A phenylalanine on a helix, flanked by small residues, is the most distinctive feature of this site on a bacterial DUF2007 domain-containing protein. Facing it is a helical minibinder of 84 residues. Nothing here comes from a binding experiment: structures and outcomes alike are computed predictions.

The target sequence is: MFCPKCKSEYREGVYKCADCGVYLIDALPPKSEDDMRYVDMIEIFSTYNQGDIAFIKSVLDGEDIHYYFQDENTSKLIGVLHARLMVSVDEAARARELLQELGFL

The starting binder is: SNYERERAEAMREAFVELLRELFEEDGLLSEEDIEKAAELLVKQFMKKPPSAKHVRMLRKKLRKDPELREMFKNFVLNLLKENQ

This is the structural model for those sequences.
Amino acid sequence: MFCPKCKSEYREGVYKCADCGVYLIDALPPKSEDDMRYVDMIEIFSTYNQGDIAFIKSVLDGEDIHYYFQDENTSKLIGVLHARLMVSVDEAARARELLQELGFL
Amino acid sequence: SNYERERAEAMREAFVELLRELFEEDGLLSEEDIEKAAELLVKQFMKKPPSAKHVRMLRKKLRKDPELREMFKNFVLNLLKENQ
Repeated sequence: MFCPKCKSEYREGVYKCADCGVYLIDALPPKSEDDMRYVDMIEIFSTYNQGDIAFIKSVLDGEDIHYYFQDENTSKLIGVLHARLMVSVDEAARARELLQELGFL
Repeated sequence: SNYERERAEAMREAFVELLRELFEEDGLLSEEDIEKAAELLVKQFMKKPPSAKHVRMLRKKLRKDPELREMFKNFVLNLLKENQ
């Protein structure tokens, strides 16, 4: 839980900011234009294959595309269950073109 | 086609070089294992594969990213295990 005024994080069970006296919220809204861009992230690809992840990271980093892989399990010593490639809506068309050229899409 | 065979062979050779470097310090794979892994990786990506150029880009990325390096090593080890 977060204070929308001072941005402090509180553990579960706390519903009011001790400093500001305002009610806490589940997530802070984006604070900057860069944060706003990441709010509009969409999934363009998903895979269970670690080889796909490695190739995609190497190519997208080379093109300076902002991305991240969202997954439900982060253990790197055990197989990754499902990795979702997230990119901004502004870069999604270019990112899709790159993945098509590589044969992932 | 002869073009497709040449692409696959170039990709295989690039994977062999990548794998030799990746497993150099660990000594976990023999040359026979490396060659088998390279063939399996080509098959994994063959229908619409990255080119040998993209394999060389991956090799460079793995040099700079220790976490991705370990992830890819484990991926290769699992691939070999699944194809025994």

That phenylalanine is target F55. Its helix runs through G51, A54 and S58 and carries the charged D52, K57 and D61, while the target's C-terminal residues, including L102, G103 and F104, lie alongside. Each step makes one or more replacements in the parent sequence, meaning the best design so far, and is judged against it.

Binder F75, on helix 4, rests against target N49, Q50 and G51. What does F75→T do?

Predicted affinity decreases sharply, and no reliable bound arrangement emerges. Glycine leaves the target backbone exposed, and threonine is probably too short to cover it as an aromatic ring can. F75 stays.

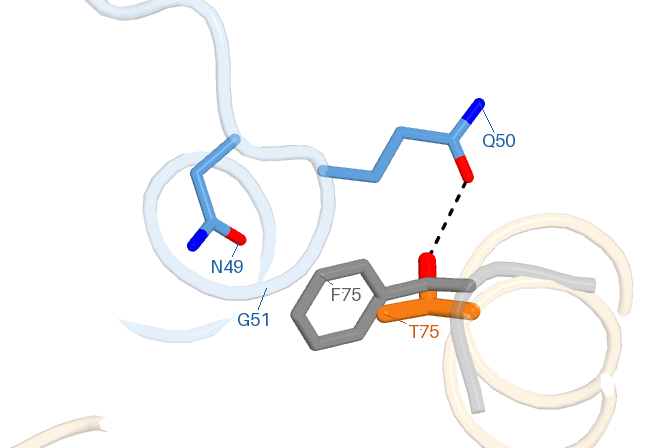
F75→T beside target N49, Q50 and G51, with the old side chain gray, the new one orange and target residues blue. These views use one predicted model apiece and draw its polar contacts as dashes; a bond that most other predictions lack is treated as absent in the text.

On binder helix 3, L58 lies against target A54 and F55. How does L58→K fare?

The modelled interaction gets much weaker, leaving the binder's placement uncertain. Lysine likely brings a charge into a nonpolar patch, where shedding water is costly. The leucine is kept.

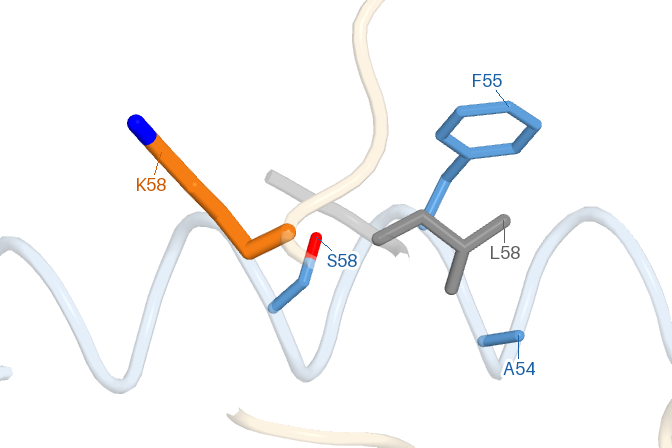
L58→K, laid onto the parent's pose, with target A54, F55 and S58.

Binder F45, on helix 2, touches target G51 and F55, while binder F75 covers target N49 through G51. What follows from F45→Y together with F75→W?

The pair is predicted to improve binding, and both replacements enter the parent sequence. Y45 hydrogen-bonds to the side chain and backbone of target D52 and sits against F55 and F104; W75 covers target Q50 and G51. The added hydroxyl is a plausible source of the gain, but this step cannot divide the credit.

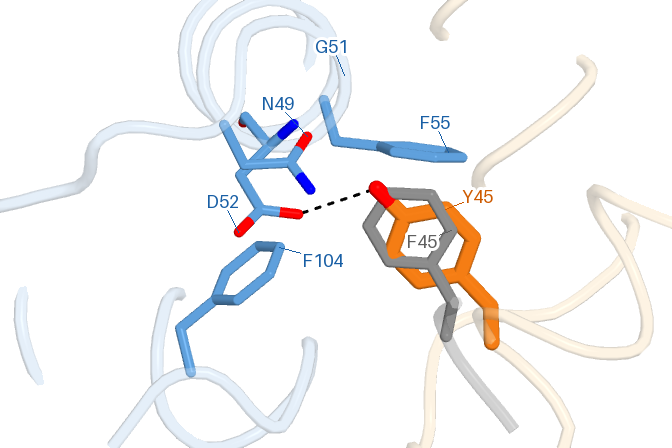
F45→Y among target N49, G51, D52, F55 and F104.

Binder H54, on helix 3, contacts target F55 and L102, and binder L68, on helix 4, contacts target A54 and K57. What happens with H54→N and L68→F?

Together they are predicted to impair binding severely, and neither is kept. There is no dependable complex to inspect. Asparagine may lose the packing of the histidine ring, or phenylalanine may crowd the target helix, or both.

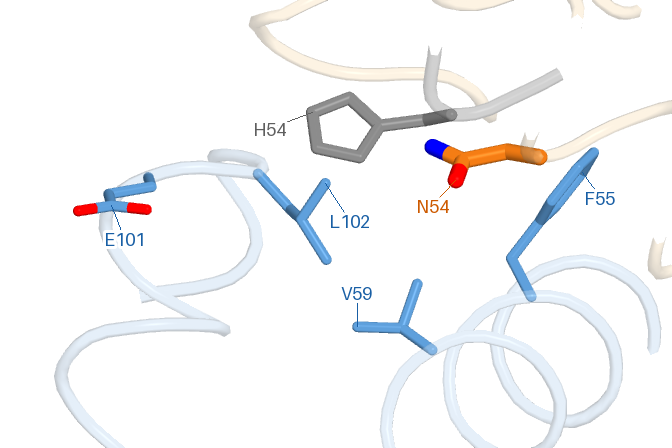
H54→N near target F55, V59, E101 and L102.

Binder K61, on helix 3, touches target S58 and forms a salt bridge with target D61. What is the effect of K61→L?

A large decrease in predicted affinity follows, with no well-defined pose. Leucine cannot pair with aspartate, so the lost charge interaction probably contributes, at least in this parent sequence. K61 remains.

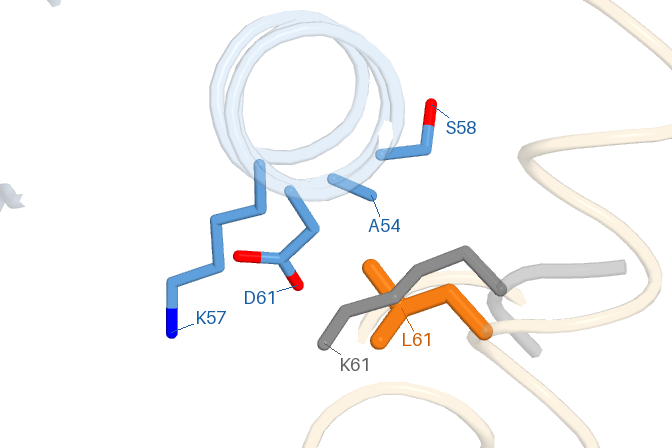
K61→L with target A54, K57, S58 and D61.

Binder L68 leans on target A54 and K57. How does L68→T compare?

The modelled interaction gets stronger, and T68 is carried forward. Threonine keeps both contacts and adds a hydrogen bond to target K57. Nearby, binder K61 gains packing against target D61, and binder M71 against target I53 and A54. A small polar side chain may suit this partly charged spot and let its neighbours settle closer.

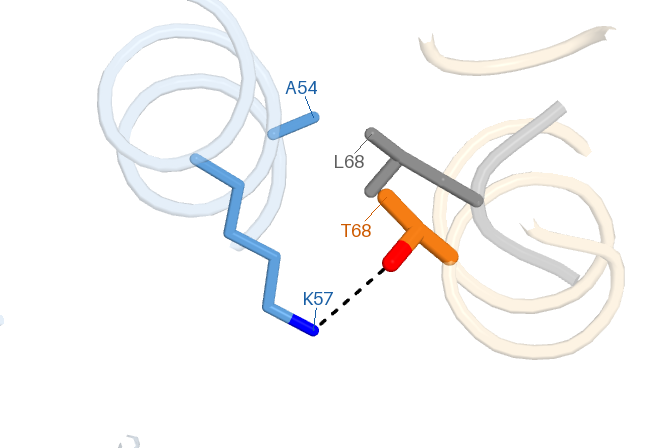
L68→T next to target A54 and K57.

Binder V55, on helix 3, touches target F55, and binder L58 touches target A54 and F55. What comes of V55→L with L58→E?

This combination is predicted to weaken binding greatly and is dropped. The binder cannot be placed with confidence. A buried carboxylate would be unfavourable, much like the earlier lysine, although extra bulk at binder position 55 could also matter.

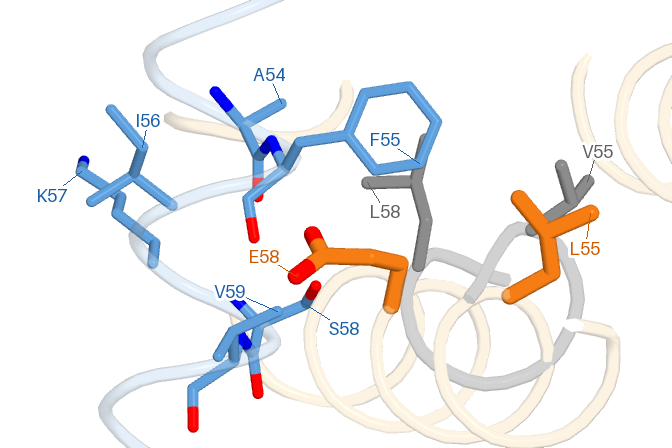
V55→L and L58→E, laid onto the parent's pose, along target A54 through V59.

Binder Y45 hydrogen-bonds to target D52 and contacts F55 and F104. What if Y45→F restores the starting residue?

Predicted affinity decreases, so tyrosine stays. Phenylalanine lies against target G51 and F55 but cannot make the bonds to D52. Binder K48 now pairs with D52 and touches target F104, and binder Q44 hydrogen-bonds to target N49, without making up the difference. Because only the hydroxyl is removed, this step supports a role for it in the earlier paired gain.

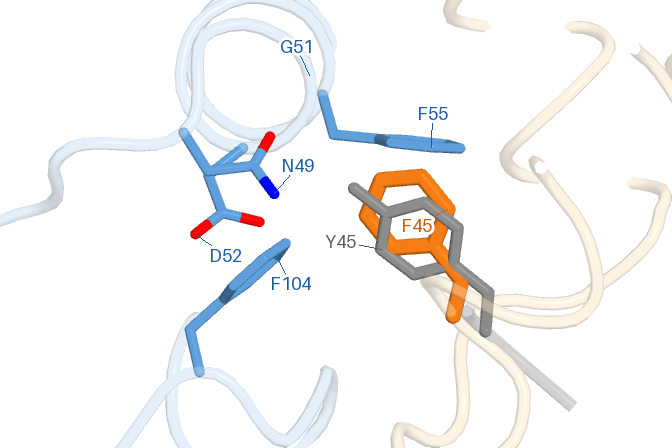
Y45→F among target N49, G51, D52, F55 and F104.

What does L58→G do, given that this binder leucine covers target A54 and F55?

The modelled interaction becomes far weaker, with no trustworthy pose, and glycine is rejected. No charge is introduced this time, which suggests that the leucine's packing matters in itself. Glycine may also destabilize helix 3.

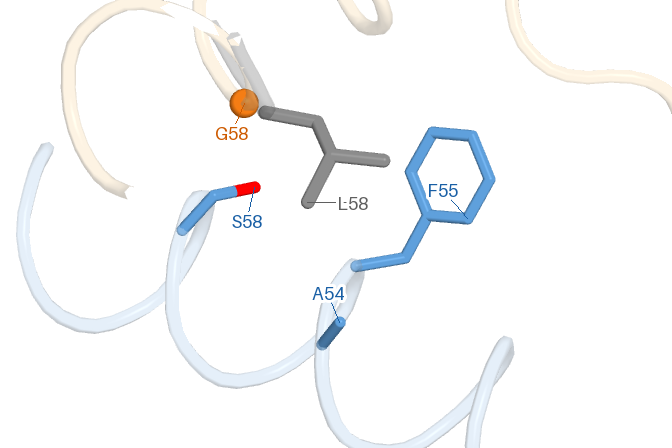
L58→G, laid onto the parent's pose, with target A54, F55 and S58.

Binder Y45 spans target D52, F55 and F104. How does the design respond to Y45→T?

The replacement is predicted to weaken binding and is not adopted. Threonine only grazes target F55, and the binder loop loses contacts from P49 to target E101 and from P50 to target L102. A hydroxyl apparently needs tyrosine's length to reach D52.

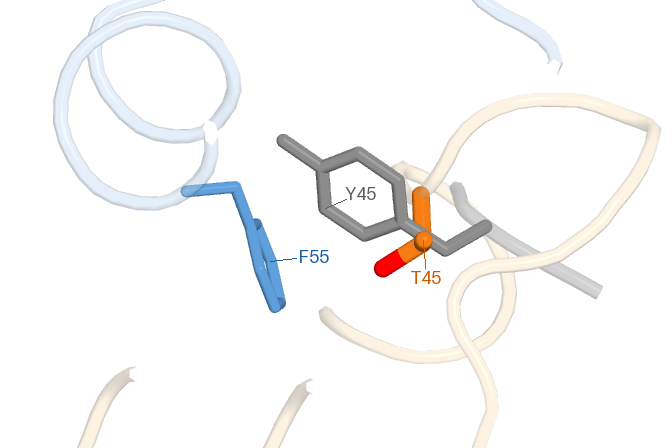
Y45→T near target F55, with the old binder laid onto the new pose.

Binder E67, on helix 4, has no persistent contact with the target. What results from E67→D?

Predicted affinity is essentially unchanged, and the parent sequence keeps E67. Aspartate makes no lasting contact either. Shortening a side chain outside the interface while preserving its charge probably alters little.

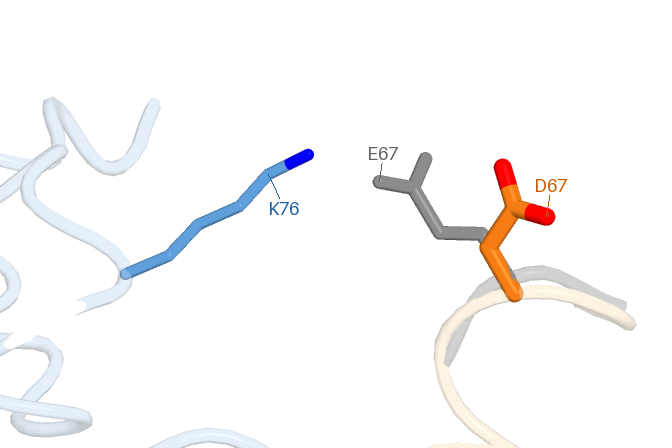
E67→D shown with target K76.

Binder Y45 engages target D52, F55 and F104, while binder T68 touches target A54 and hydrogen-bonds to K57. Where do Y45→I and T68→R lead?

They are predicted to impair binding heavily, and both are discarded. No convincing complex forms in the model. Isoleucine lacks the ring and hydroxyl, and arginine would put a long, positive side chain near target K57; either could be responsible.

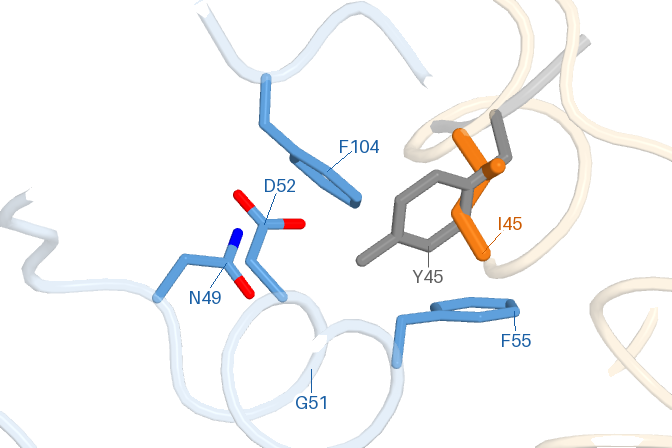
Y45→I, laid onto the parent's pose, with target N49, G51, D52, F55 and F104.

With binder Y45 on target D52, F55 and F104, and binder W75 on target Q50 and G51, what do Y45→L and W75→S produce?

Predicted affinity decreases steeply, so both aromatics stay. L45 merely brushes target F55, and S75 reaches only target Q50. Binder F15, on helix 1, and V55 lose contact with F55, although binder P50 gains it. Shrinking both side chains seems to loosen the wider interface, but their separate shares are unknown.

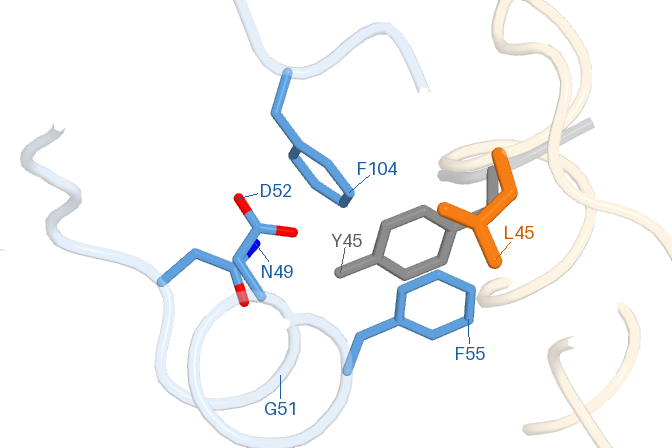
Y45→L among target N49, G51, D52, F55 and F104.

Binder Y45 bonds to target D52 beside F55 and F104, and binder K61 lies along target K57 and S58 while pairing with D61. How do Y45→R and K61→L perform together?

The modelled interaction gets weaker, and the parent sequence stands. R45 touches only target F104, while L61 keeps target K57 and S58 but loses D61. Binder H54 leaves target F55, and binder M57 picks up target S58. Lost polar bonds are a likely cause, though the contacts do not explain why the penalty is milder than for K61→L alone in an earlier parent.

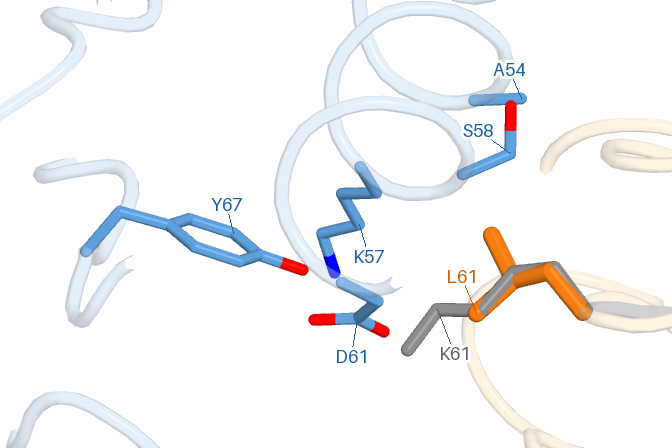
K61→L with target A54, K57, S58, D61 and Y67.

Binder P49, in the loop between helices 2 and 3, rests on target E101, L102 and G103. What does P49→G change?

It is predicted to strengthen binding, and G49 joins the parent sequence. Glycine itself only skims target L102 and G103, but binder K48 gains contact with G103, and binder P50 with target F55 and F104. Binder K61 loses packing against target D61 while keeping the salt bridge. Glycine's backbone freedom may let the neighbouring loop residues fit more closely.

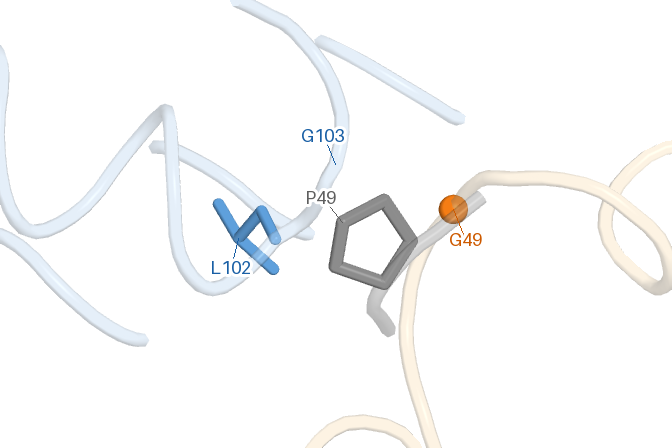
P49→G beside target L102 and G103, with the old binder laid onto the new pose.

Binder H54 meets target F55 and L102, and binder L58 meets target A54 and F55. What is the result of H54→W with L58→T?

A much weaker modelled interaction results, and neither replacement is retained. W54 contacts target V59 and L102 but not F55. T58 touches target F55 and hydrogen-bonds to S58, giving up A54. New hydrogen bonds join binder Y45 to target N49 and the backbones of binder G49 and target G103, and binder F72 reaches target F55. However, binder F15 and V55 lose F55, and binder P50 loses target L102. The disturbed nonpolar packing probably outweighs the new bonds, with neither replacement singled out.

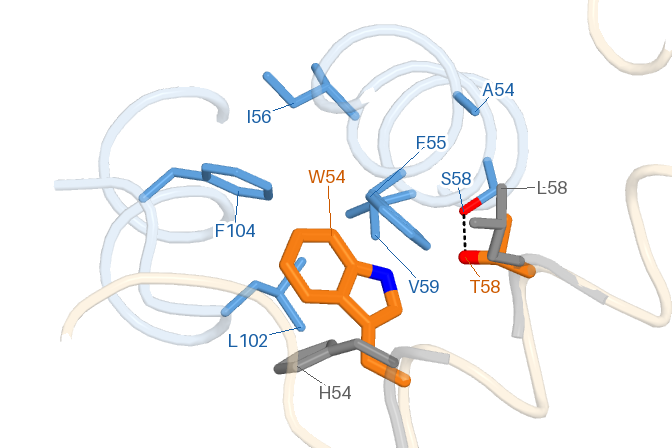
H54→W and L58→T near target A54, F55, S58, V59 and L102, with the old binder laid onto the new pose.

Binder L58 sits over target A54 and F55. What about L58→Y?

Predicted affinity decreases greatly, the bound arrangement is unresolved, and leucine is kept. Tyrosine is probably too bulky for this space. Taken with lysine and glycine, it suggests that the position depends on both size and nonpolar character.

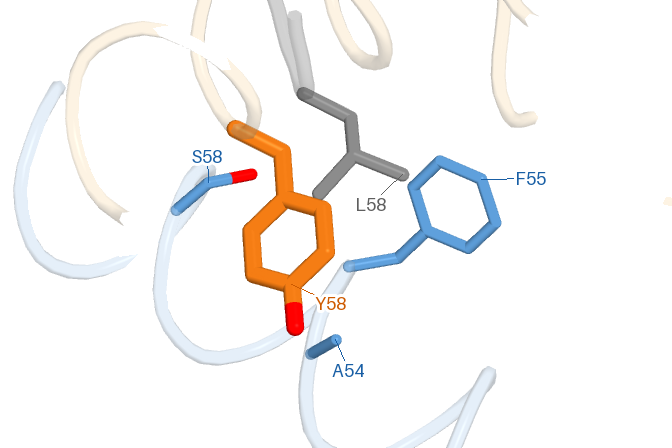
L58→Y with target A54, F55 and S58.

The best design of the series carries F45→Y, P49→G, L68→T and F75→W. Its interface is modelled with confidence, and its predicted binding is far stronger than that of the starting binder.

Its sequence is: SNYERERAEAMREAFVELLRELFEEDGLLSEEDIEKAAELLVKQYMKKGPSAKHVRMLRKKLRKDPETREMFKNWVLNLLKENQ

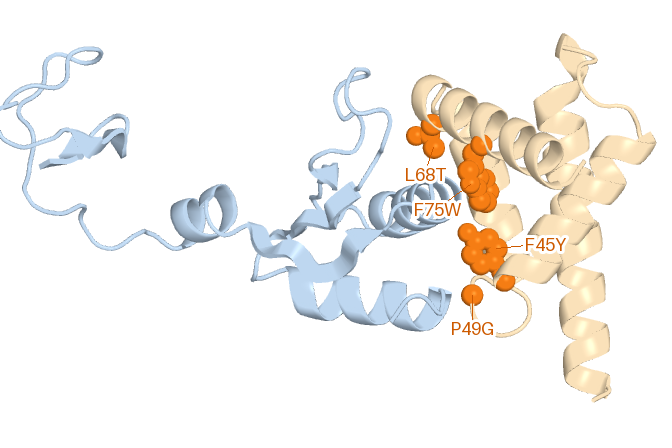
The whole final complex, with the target pale blue, the binder pale orange and side chains that differ from the start as orange spheres.

The predictions favor a binder that surrounds target F55 with close packing, here from binder F15, Y45, P50, H54, V55 and L58. Binder position 58 does best with leucine, which also covers target A54. Position 45 does best with tyrosine, whose ring meets target F55 and F104 while its hydroxyl reaches D52. Over target Q50 and G51, an aromatic at binder position 75 is favored, although tryptophan is never compared with phenylalanine in isolation. Binder M57, M71 and F72 add packing along the target helix but are not varied.

Around this core, the predictions favor lysine at binder position 61 opposite target D61, glycine at loop position 49, and a compact threonine at 68. The threonine's hydrogen bond to target K57 is absent from the final model, so its size may matter more than that bond. The changes to avoid are putting a charge, a cavity or a large ring at binder position 58, replacing the tyrosine at 45, shrinking the aromatic at 75, and giving up the salt bridge at 61.